# Fitting a Helical Minibinder to CheW

Our starting design is a minibinder of 65 residues, with three helices, that sits against the chemotaxis protein CheW from Bdellovibrionota.

The target sequence: MSEMNKKAKAGQYLTFQLKNEQYGVPIETVREINRVVEITPVPRTPEYVKGVMNLRGKIIPVVNLRVKFGMEAQEHTRDTCIIVLDTEIGQVGMIVDSVKEVVDLNDGQIEPSPVLGNEHTMSFVRGMGKVDNRVIILVDIVSAFSHEQLTGMSNITQEAA

The starting binder: PPLPILSEKEAEQFLKDFLKWAIRQGSDSPLMFLLQYMDDPDPNIRKVAAKFYPILKKIIKEANQ

Backbone model:
Amino acid sequence: MSEMNKKAKAGQYLTFQLKNEQYGVPIETVREINRVVEITPVPRTPEYVKGVMNLRGKIIPVVNLRVKFGMEAQEHTRDTCIIVLDTEIGQVGMIVDSVKEVVDLNDGQIEPSPVLGNEHTMSFVRGMGKVDNRVIILVDIVSAFSHEQLTGMSNITQEAA
Amino acid sequence: PPLPILSEKEAEQFLKDFLKWAIRQGSDSPLMFLLQYMDDPDPNIRKVAAKFYPILKKIIKEANQ
């Protein structure tokens, strides 16, 4: 079963803003939320990788989630935060426009995501949470970085031509 | 501005050096770095990162047992 068919589970989600929309990640993946700190650029990364930050003696990658999702980068504001996630493949910091709240979603509040034309760009969406007349886009961040550019693009692994 | 494209050997050396540096700096996220390099604009960096990822994942899995 592909990652695109997994449905978001009932539970608690940390919600955050990117541009005009709210997103949510499972609260159990959230390690901490920081104000923006100095980020050390690293060479030859994708545009959405801002660099690294030092988190209590450990270096973790920091990404601009707007840029990863194809949005224009924005100057940081007083509301800009870094959400540090603890995932099965390590820690990652995500720059978001603002953090909102933790919401509880039951199964009746979670709907499957609509089918989109480009499944590679939306494969990380796991559903839509509905609460208080708001729609929250529920995402799996590891899937946002790992979708099929790793495995499903080609049997030819050369890009040097 | 676009960076110069690396040969496969150069990409391999770059990623080895980067991973050694990151691990020496106390990172516990070398797989996350590789995952991000699989999305790199340089095709040889993408290719080498894709090659390194399953190898490193297996090494980390065995070290944690």
């Amino acid at each position: 079963m592909s990652e695109m068919n997994k449905k978001a589970k009932a539970g608690q989600y940390l919600t955050f803003q990117l541009k005009n929309e709210q997103y949510g990640v499972p609260i159990e993946t959230v390690r901490e939320i920081n104000r923006v700190v100095e980020i050390t650029p690293v060479p030859r990364t994708p545009e959405y990788v801002k660099g690294v930050m030092n988190l209590r003696g450990k270096i973790i990658p920091v990404v601009n989630l707007r840029v990863k999702f194809g949005m224009e980068a924005q100057e940081h504001t007083r509301d800009t935060c870094i959400i540090v996630l603890d995932t099965e493949i390590g820690q990652v910091g995500m720059i978001v426009d603002s953090v909102k709240e933790v919401v509880d979603l039951n199964d009746g509040q979670i709907e499957p995501s609509p089918v989109l034309g480009n499944e590679h760009t939306m494969s990380f969406v796991r559903g839509m949470g509905k609460v208080d007349n708001r729609v929250i886009i529920l995402v799996d961040i590891v899937s946002a970085f790992s979708h099929e550019q790793l495995t499903g693009m080609s049997n030819i692994t050369q890009e040097a031509a | 501005p676009p960076l110069p494209i690396l040969s496969e050997k150069e990409a391999e050396q770059f990623l080895k050096d980067f991973l050694k540096w990151a691990i020496r700096q106390g990172s516990d996220s070398p797989l996350m770095f590789l995952l991000q390099y699989m999305d790199d604009p340089d095709p040889n960096i993408r290719k080498v990162a894709a090659k390194f990822y399953p190898i490193l994942k297996k090494i980390i899995k065995e070290a944690n047992q």

Every structure and every verdict on binding here comes from computation, with no experiment behind it.

The binder's second helix lays M32, F33, L35 and Q36 across a hydrophobic patch that includes CheW's V49, V52, P61, I89, V92 and F145. Its first helix covers the target's V42, P43 and I59, while its N-terminal tail, D42 and I45 gather around CheW's R44. Each new design is compared with the best one so far, which we call the template, and all substitutions are in the binder.

## The second helix and its flanks

What happens if we combine M32F, Q36I and P43K? M32 lies against CheW's P61, I89, V92 and F145, and Q36 against its V49 and P61, while the binder's P43 has no lasting contact.

The combination is predicted to be neutral, so we keep the starting design. F32 adds the target's V49 and V63, and I36 shifts toward its T45, P46 and Y48, but the binder's D39 loses a hydrogen bond to that tyrosine. Gains and losses may cancel.

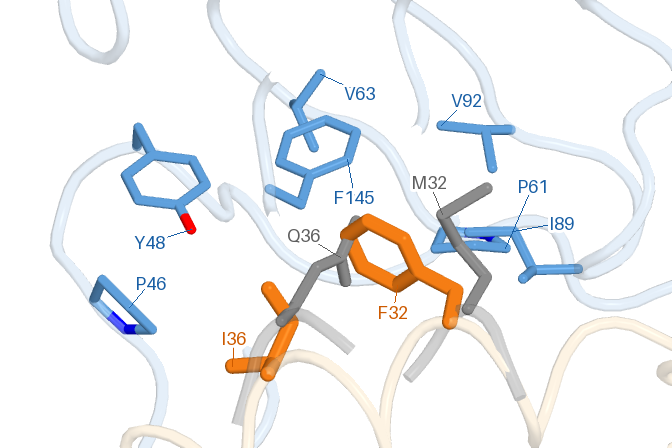
M32F and Q36I, with old side chains in gray, new ones in orange, and target residues including Y48, P61 and F145 in blue. The close-ups each come from a single predicted structure, whose polar contacts are dashed; the text follows the consensus of the predictions, so the two can differ.

How about S27D, F33V and L35S? S27 hydrogen-bonds to the backbone of CheW's I59, F33 covers its V52 and P61, and L35 meets its I89, F145, S146 and L150.

These are predicted to be strongly deleterious, leaving the binder without a reliable placement. Shrinking two hydrophobic side chains plausibly strips away buried surface, though the new charge could also contribute.

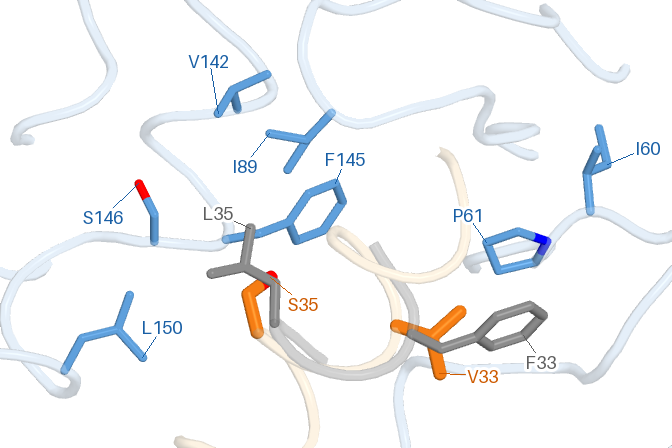
F33V and L35S, laid onto the template's pose, near CheW's P61, I89 and F145.

Would S27K, F33W and M38W behave differently? Again we replace the serine on CheW's I59 and the phenylalanine on its V52 and P61, now with a methionine that only grazes its L150.

Here too the prediction is strongly deleterious. There is no trustworthy arrangement to inspect, so we cannot assign the blame to any one substitution.

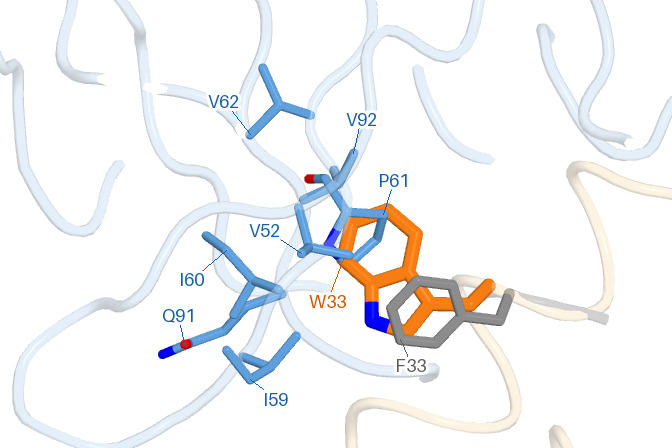
F33W, superimposed on the template's pose, beside the target's V52, I59 and P61.

What does Q36F do alone? The glutamine rests on CheW's V49 and P61.

It is predicted to be strongly beneficial, and this design becomes the template. F36 keeps both partners and adds the target's Y48, V63 and F145. The likely lesson is that a polar amide is a poor match for this greasy hollow, whereas a phenyl ring fills it without burying groups that need hydrogen bonds.

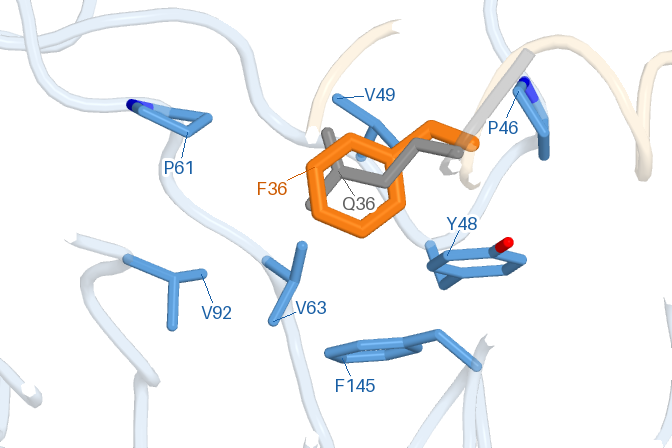
Q36F among CheW's Y48, V49, P61, V63 and F145.

Where do Q25H, Y37N and D39M take us? Q25 touches CheW's I59. Y37 lies along its R44 and T45 and hydrogen-bonds to its P43 backbone, while D39 forms a hydrogen bond with its Y48 and a salt bridge with its K68.

A strongly deleterious effect is predicted, and no dependable complex emerges. Methionine cannot replace the salt bridge, and asparagine has less reach than tyrosine, so lost polar anchors are a reasonable suspicion.

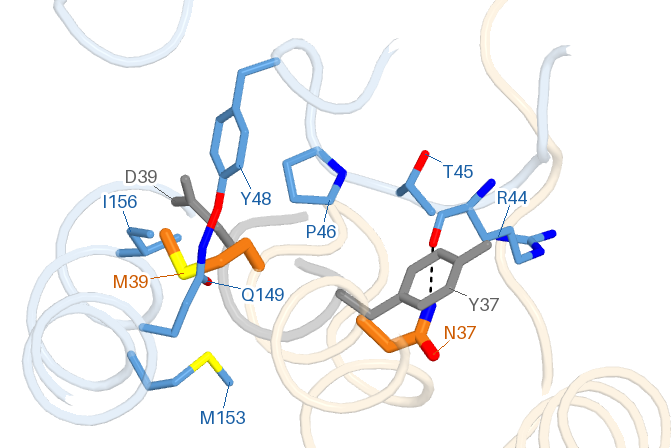
D39M and Y37N near the target's R44, T45, P46 and Y48.

What if we make M32F by itself? In this template the methionine contacts CheW's I89 and V92.

The substitution is predicted to be neutral and is left behind. The ring also reaches the target's T87, G90 and Q91, while the binder's D28 loses its hydrogen bond to the backbone of that Q91. Touching more residues need not improve an interface.

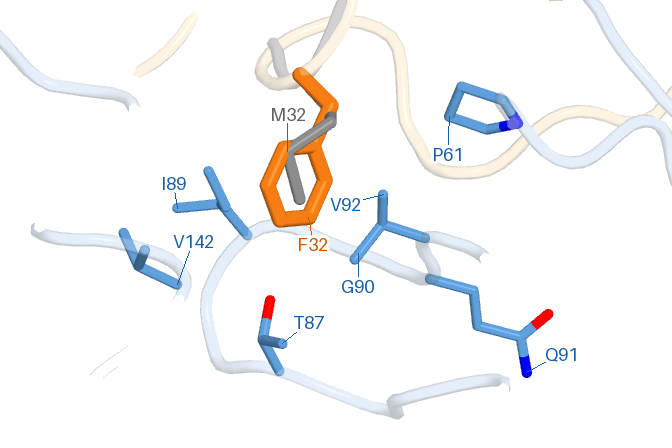
M32F beside CheW's T87, I89, G90, Q91 and V92.

What should we expect from D39W, P41M and A50W? D39 holds CheW's Y48 and K68, P41 brushes its T45 and P46, and A50 has no consistent partner on the target.

The set is predicted to be strongly deleterious, and the binder's position becomes uncertain. Losing the aspartate is again a candidate cause, although the added bulk could matter as much.

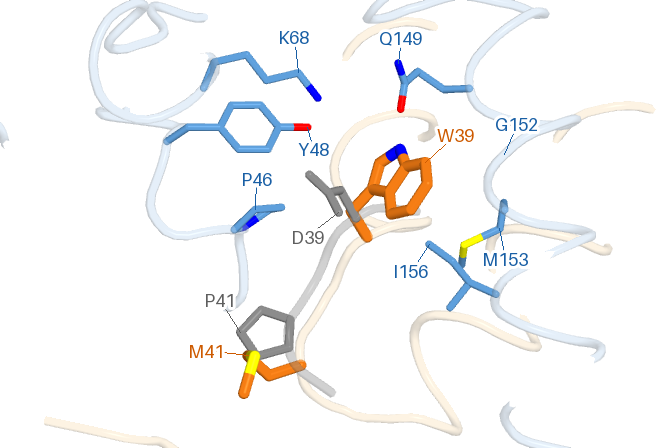
D39W and P41M with the target's P46, Y48 and K68.

How does the interface respond to F14N, F36W and D40E? F14 covers CheW's P43 and R44, F36 occupies the hollow around its V49, V63 and F145, and D40 skims its R44, T45 and P46.

This design is also predicted to be strongly deleterious, with no convincing docking. Tryptophan may overfill the hollow, or asparagine may deprive the first helix of a hydrophobic support.

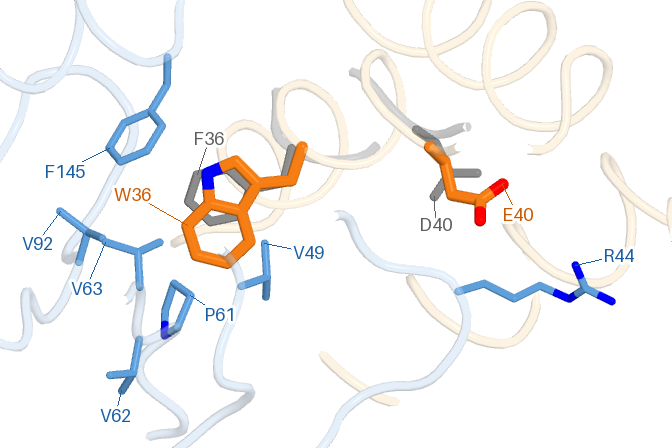
F36W and D40E with CheW's R44, V49, P61, V63 and F145.

## The third helix

Does K51R matter? The lysine makes no sustained contact with CheW.

Neutral is the prediction, and the template stands. Arginine finds no partner either, as we might expect when the charge is preserved away from the interface.

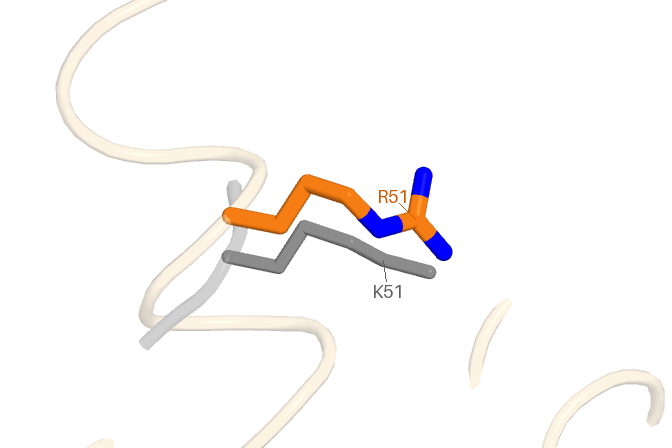
K51R, with no target residue close enough to draw.

And I45Y? This isoleucine leans on CheW's R44.

The single substitution is predicted to be strongly deleterious. Tyrosine still touches the arginine and even hydrogen-bonds to it, but the salt bridge from the binder's D42 to that arginine disappears. The larger side chain probably disrupts a charge pair worth more than the new bond.

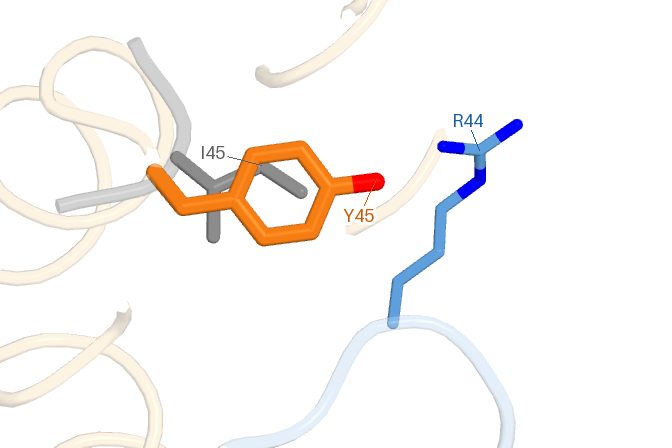
I45Y next to the target's R44.

## The central patch and its rim

What comes of Q25R, F33W and A50V together? Q25 sits on CheW's I59 and F33 on its V52 and P61, while A50 lacks a regular contact.

They are predicted to be beneficial, and all three enter the template. W33 extends to the target's V42 and V49, R25 makes a backbone-to-backbone hydrogen bond with its I59, and V50 reaches its Q149. The broader ring may cover the patch more fully, but we cannot apportion the credit. Notice that F33W also appears with S27K and M38W, whose result may therefore reflect those companions or the earlier template.

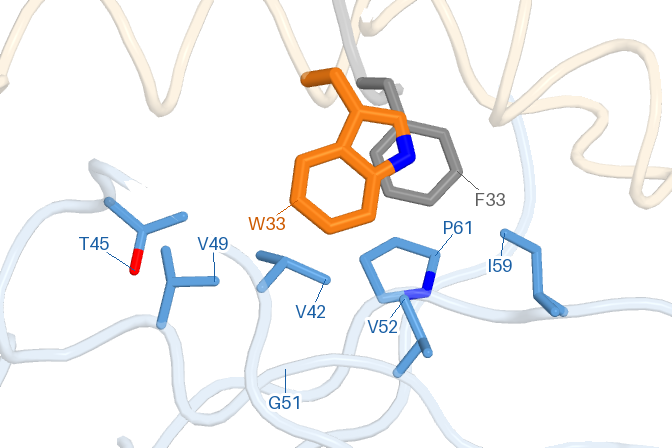
F33W among CheW's V42, V49, V52 and P61.

How does L6Y play out in the tail? The leucine is another neighbor of CheW's R44.

It is predicted to be deleterious. Y6 stays on the arginine, but Y37 loses its hydrogen bond to the target's P43 backbone, and M32 loses the target's T87 and F145. Extra bulk at this edge may nudge the rest of the binder out of place.

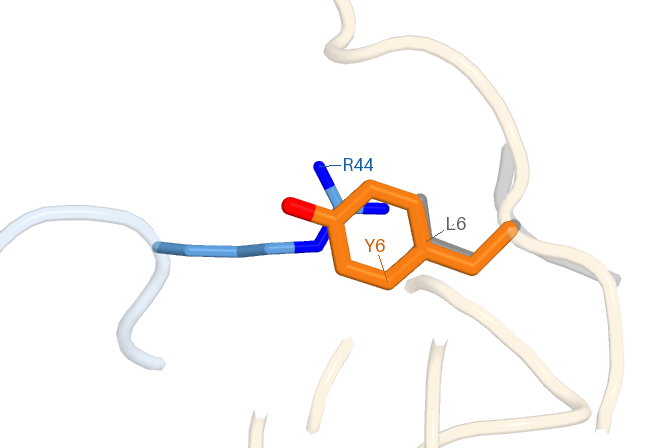
L6Y beside CheW's R44.

What about L3S, S29N and P54Q? L3 rests on CheW's R44, S29 touches its P61 and hydrogen-bonds to its Q91 backbone, and P54 just reaches its I156.

The predicted effect is strongly deleterious. Yet S3 and N29 keep the old partners, N29 adds the target's G90, and Q54 brushes its M153 and S154. Nearby, D28 loses contact with CheW's G90 and a hydrogen bond to its Q91 backbone, but also escapes the like charge of its D86. These contacts do not readily explain so large a penalty.

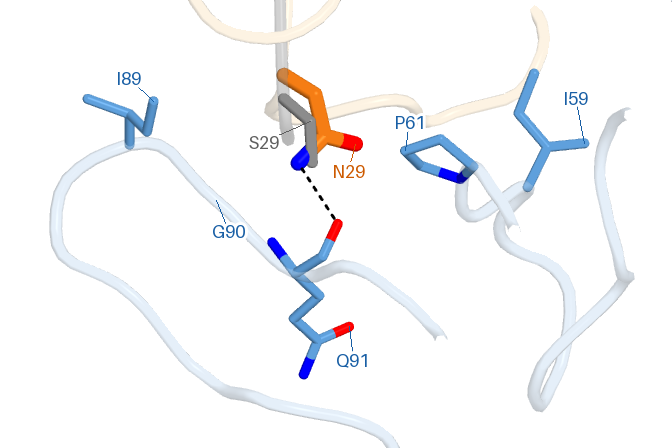
S29N near the target's P61, G90 and Q91.

Suppose we make S27Y, M32H and M38F: what follows? S27 contacts CheW's I59, M32 its T87, I89, V92 and F145, and M38 its H147 and L150.

This trio is predicted to be deleterious. Y27 spreads onto the target's V42 and V52, H32 hydrogen-bonds to its T87 and G90 backbone, and F38 moves to its S146. The whole binder shifts, however, so P4 and L6 let go of CheW's R44, and W21 of its I59. The new contacts seem to come at the expense of established ones.

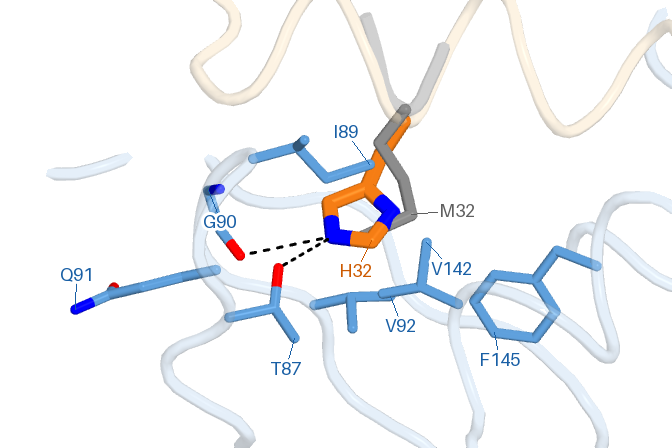
M32H with CheW's T87, I89, G90, V92 and F145.

Does K51R act any differently on the present template? K51 still has no stable contact with the target.

Once more it is predicted to be neutral and is not kept. R51 likewise stays clear of CheW, which probably explains the result.

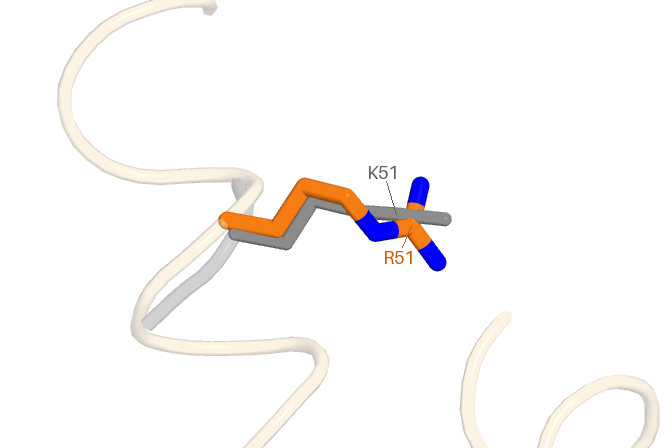
K51R on the binder, with no CheW residue within drawing range.

What if K51R comes with M32F and D40A? The lysine is unengaged, M32 meets CheW's T87, I89, V92 and F145, and D40 lightly touches its R44, T45 and P46.

Together they are predicted to be beneficial, giving us a new template. F32 trades the target's F145 for its G90, Q91 and V142, A40 grazes its R44 and P46, and R51 remains free. Since M32F and K51R are each neutral alone, D40A is a tempting explanation, but it is not isolated here and its contacts offer no clear reason.

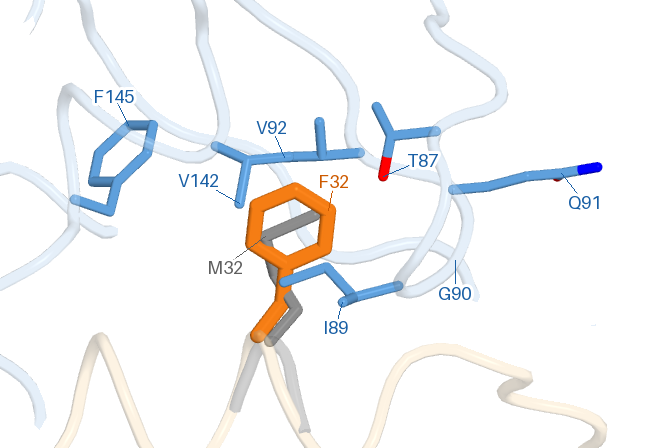
M32F against the target's T87, I89, G90, Q91, V92 and V142.

How do F18D, L35K and D39N fare? F18 covers CheW's V42 and L35 its F145, while D39 sits among its P46, Y48 and H147 and pairs with its K68.

They are predicted to be strongly deleterious, and the binder cannot be placed with any assurance. Two hydrophobic contacts become charged while a salt-bridge partner loses its charge, and any of these could be costly.

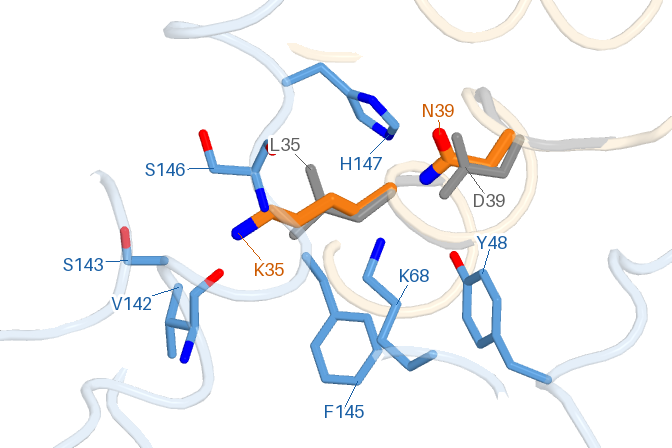
D39N and L35K, laid onto the template's pose, near CheW's Y48, K68 and F145.

What happens when F32M restores the methionine? The ring currently spans CheW's T87, I89, G90, Q91, V92 and V142.

The reversal is predicted to be neutral, so F32 stays. Methionine settles on the target's I89, V92 and F145. Either hydrophobic side chain appears to serve, which suggests that the gain from M32F, D40A and K51R does not depend on the ring.

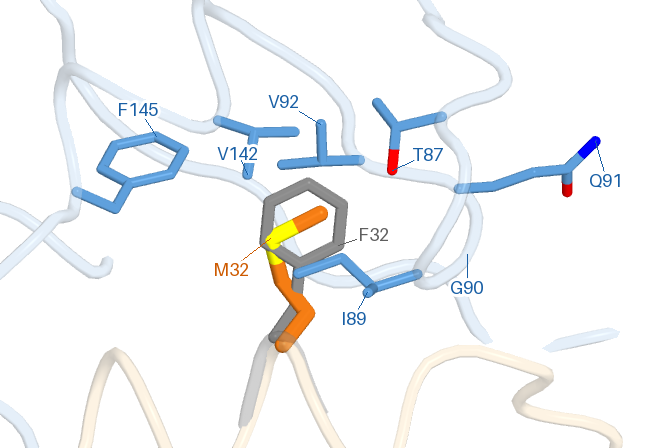
F32M beside CheW's I89, V92, V142 and F145.

## The N-terminal tail

What does P4Q change? The proline's backbone hydrogen-bonds to CheW's R44.

The prediction is neutral, and the template keeps its proline. Glutamine makes the same bond, presumably because a backbone carbonyl is available with either side chain.

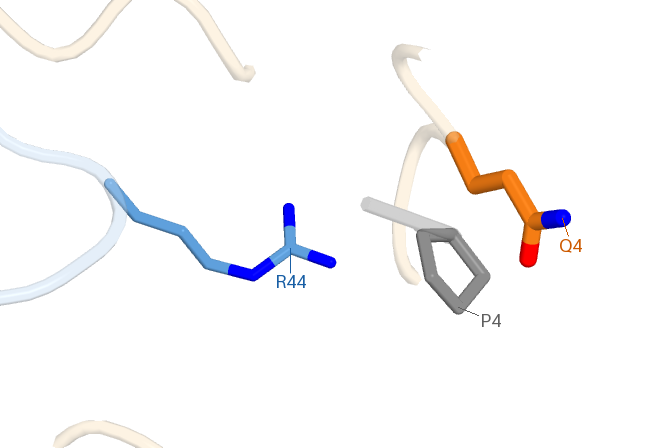
P4Q next to the target's R44.

## The whole interface

The best design overall carries Q25R, M32F, F33W, Q36F, D40A, A50V and K51R. Together these are predicted to be strongly beneficial relative to the start, and the interface is modelled with confidence.

Its sequence: PPLPILSEKEAEQFLKDFLKWAIRRGSDSPLFWLLFYMDAPDPNIRKVAVRFYPILKKIIKEANQ

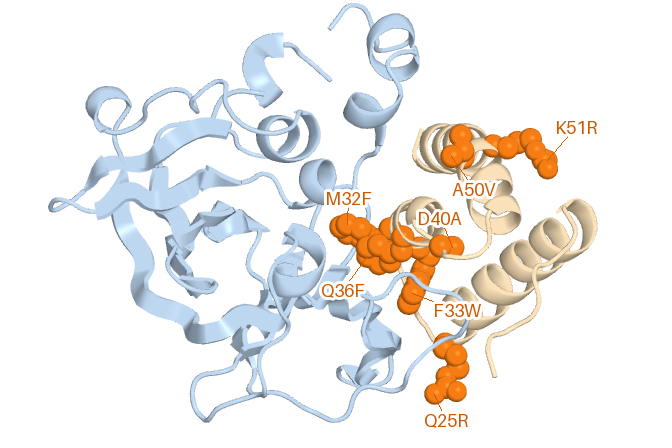
The final complex, with CheW in pale blue, the binder in pale orange, and side chains that differ from the start as orange spheres.

So what does CheW want from a binder? Above all, the predictions favor hydrophobic coverage of its central patch by the second helix. The clearest case is phenylalanine at binder position 36, against the target's Y48, V49, P61, V63 and F145. Position 32 accepts methionine or phenylalanine. Evidence from combined substitutions supports a large aromatic at 33, leucine at 35 and the phenylalanines at 14 and 18.

Around that core, the predictions favor keeping the polar anchors: D39 for CheW's Y48 and K68, Y37 for its P43 backbone, and D42 for its R44. Beside that arginine, the binder's L6 and I45 each do better than tyrosine, whereas positions 4 and 51 tolerate the substitutions tried. They disfavor designs that put polar or charged side chains on the hydrophobic face, give up D39 or crowd the target's R44, even when a new hydrogen bond comes in exchange.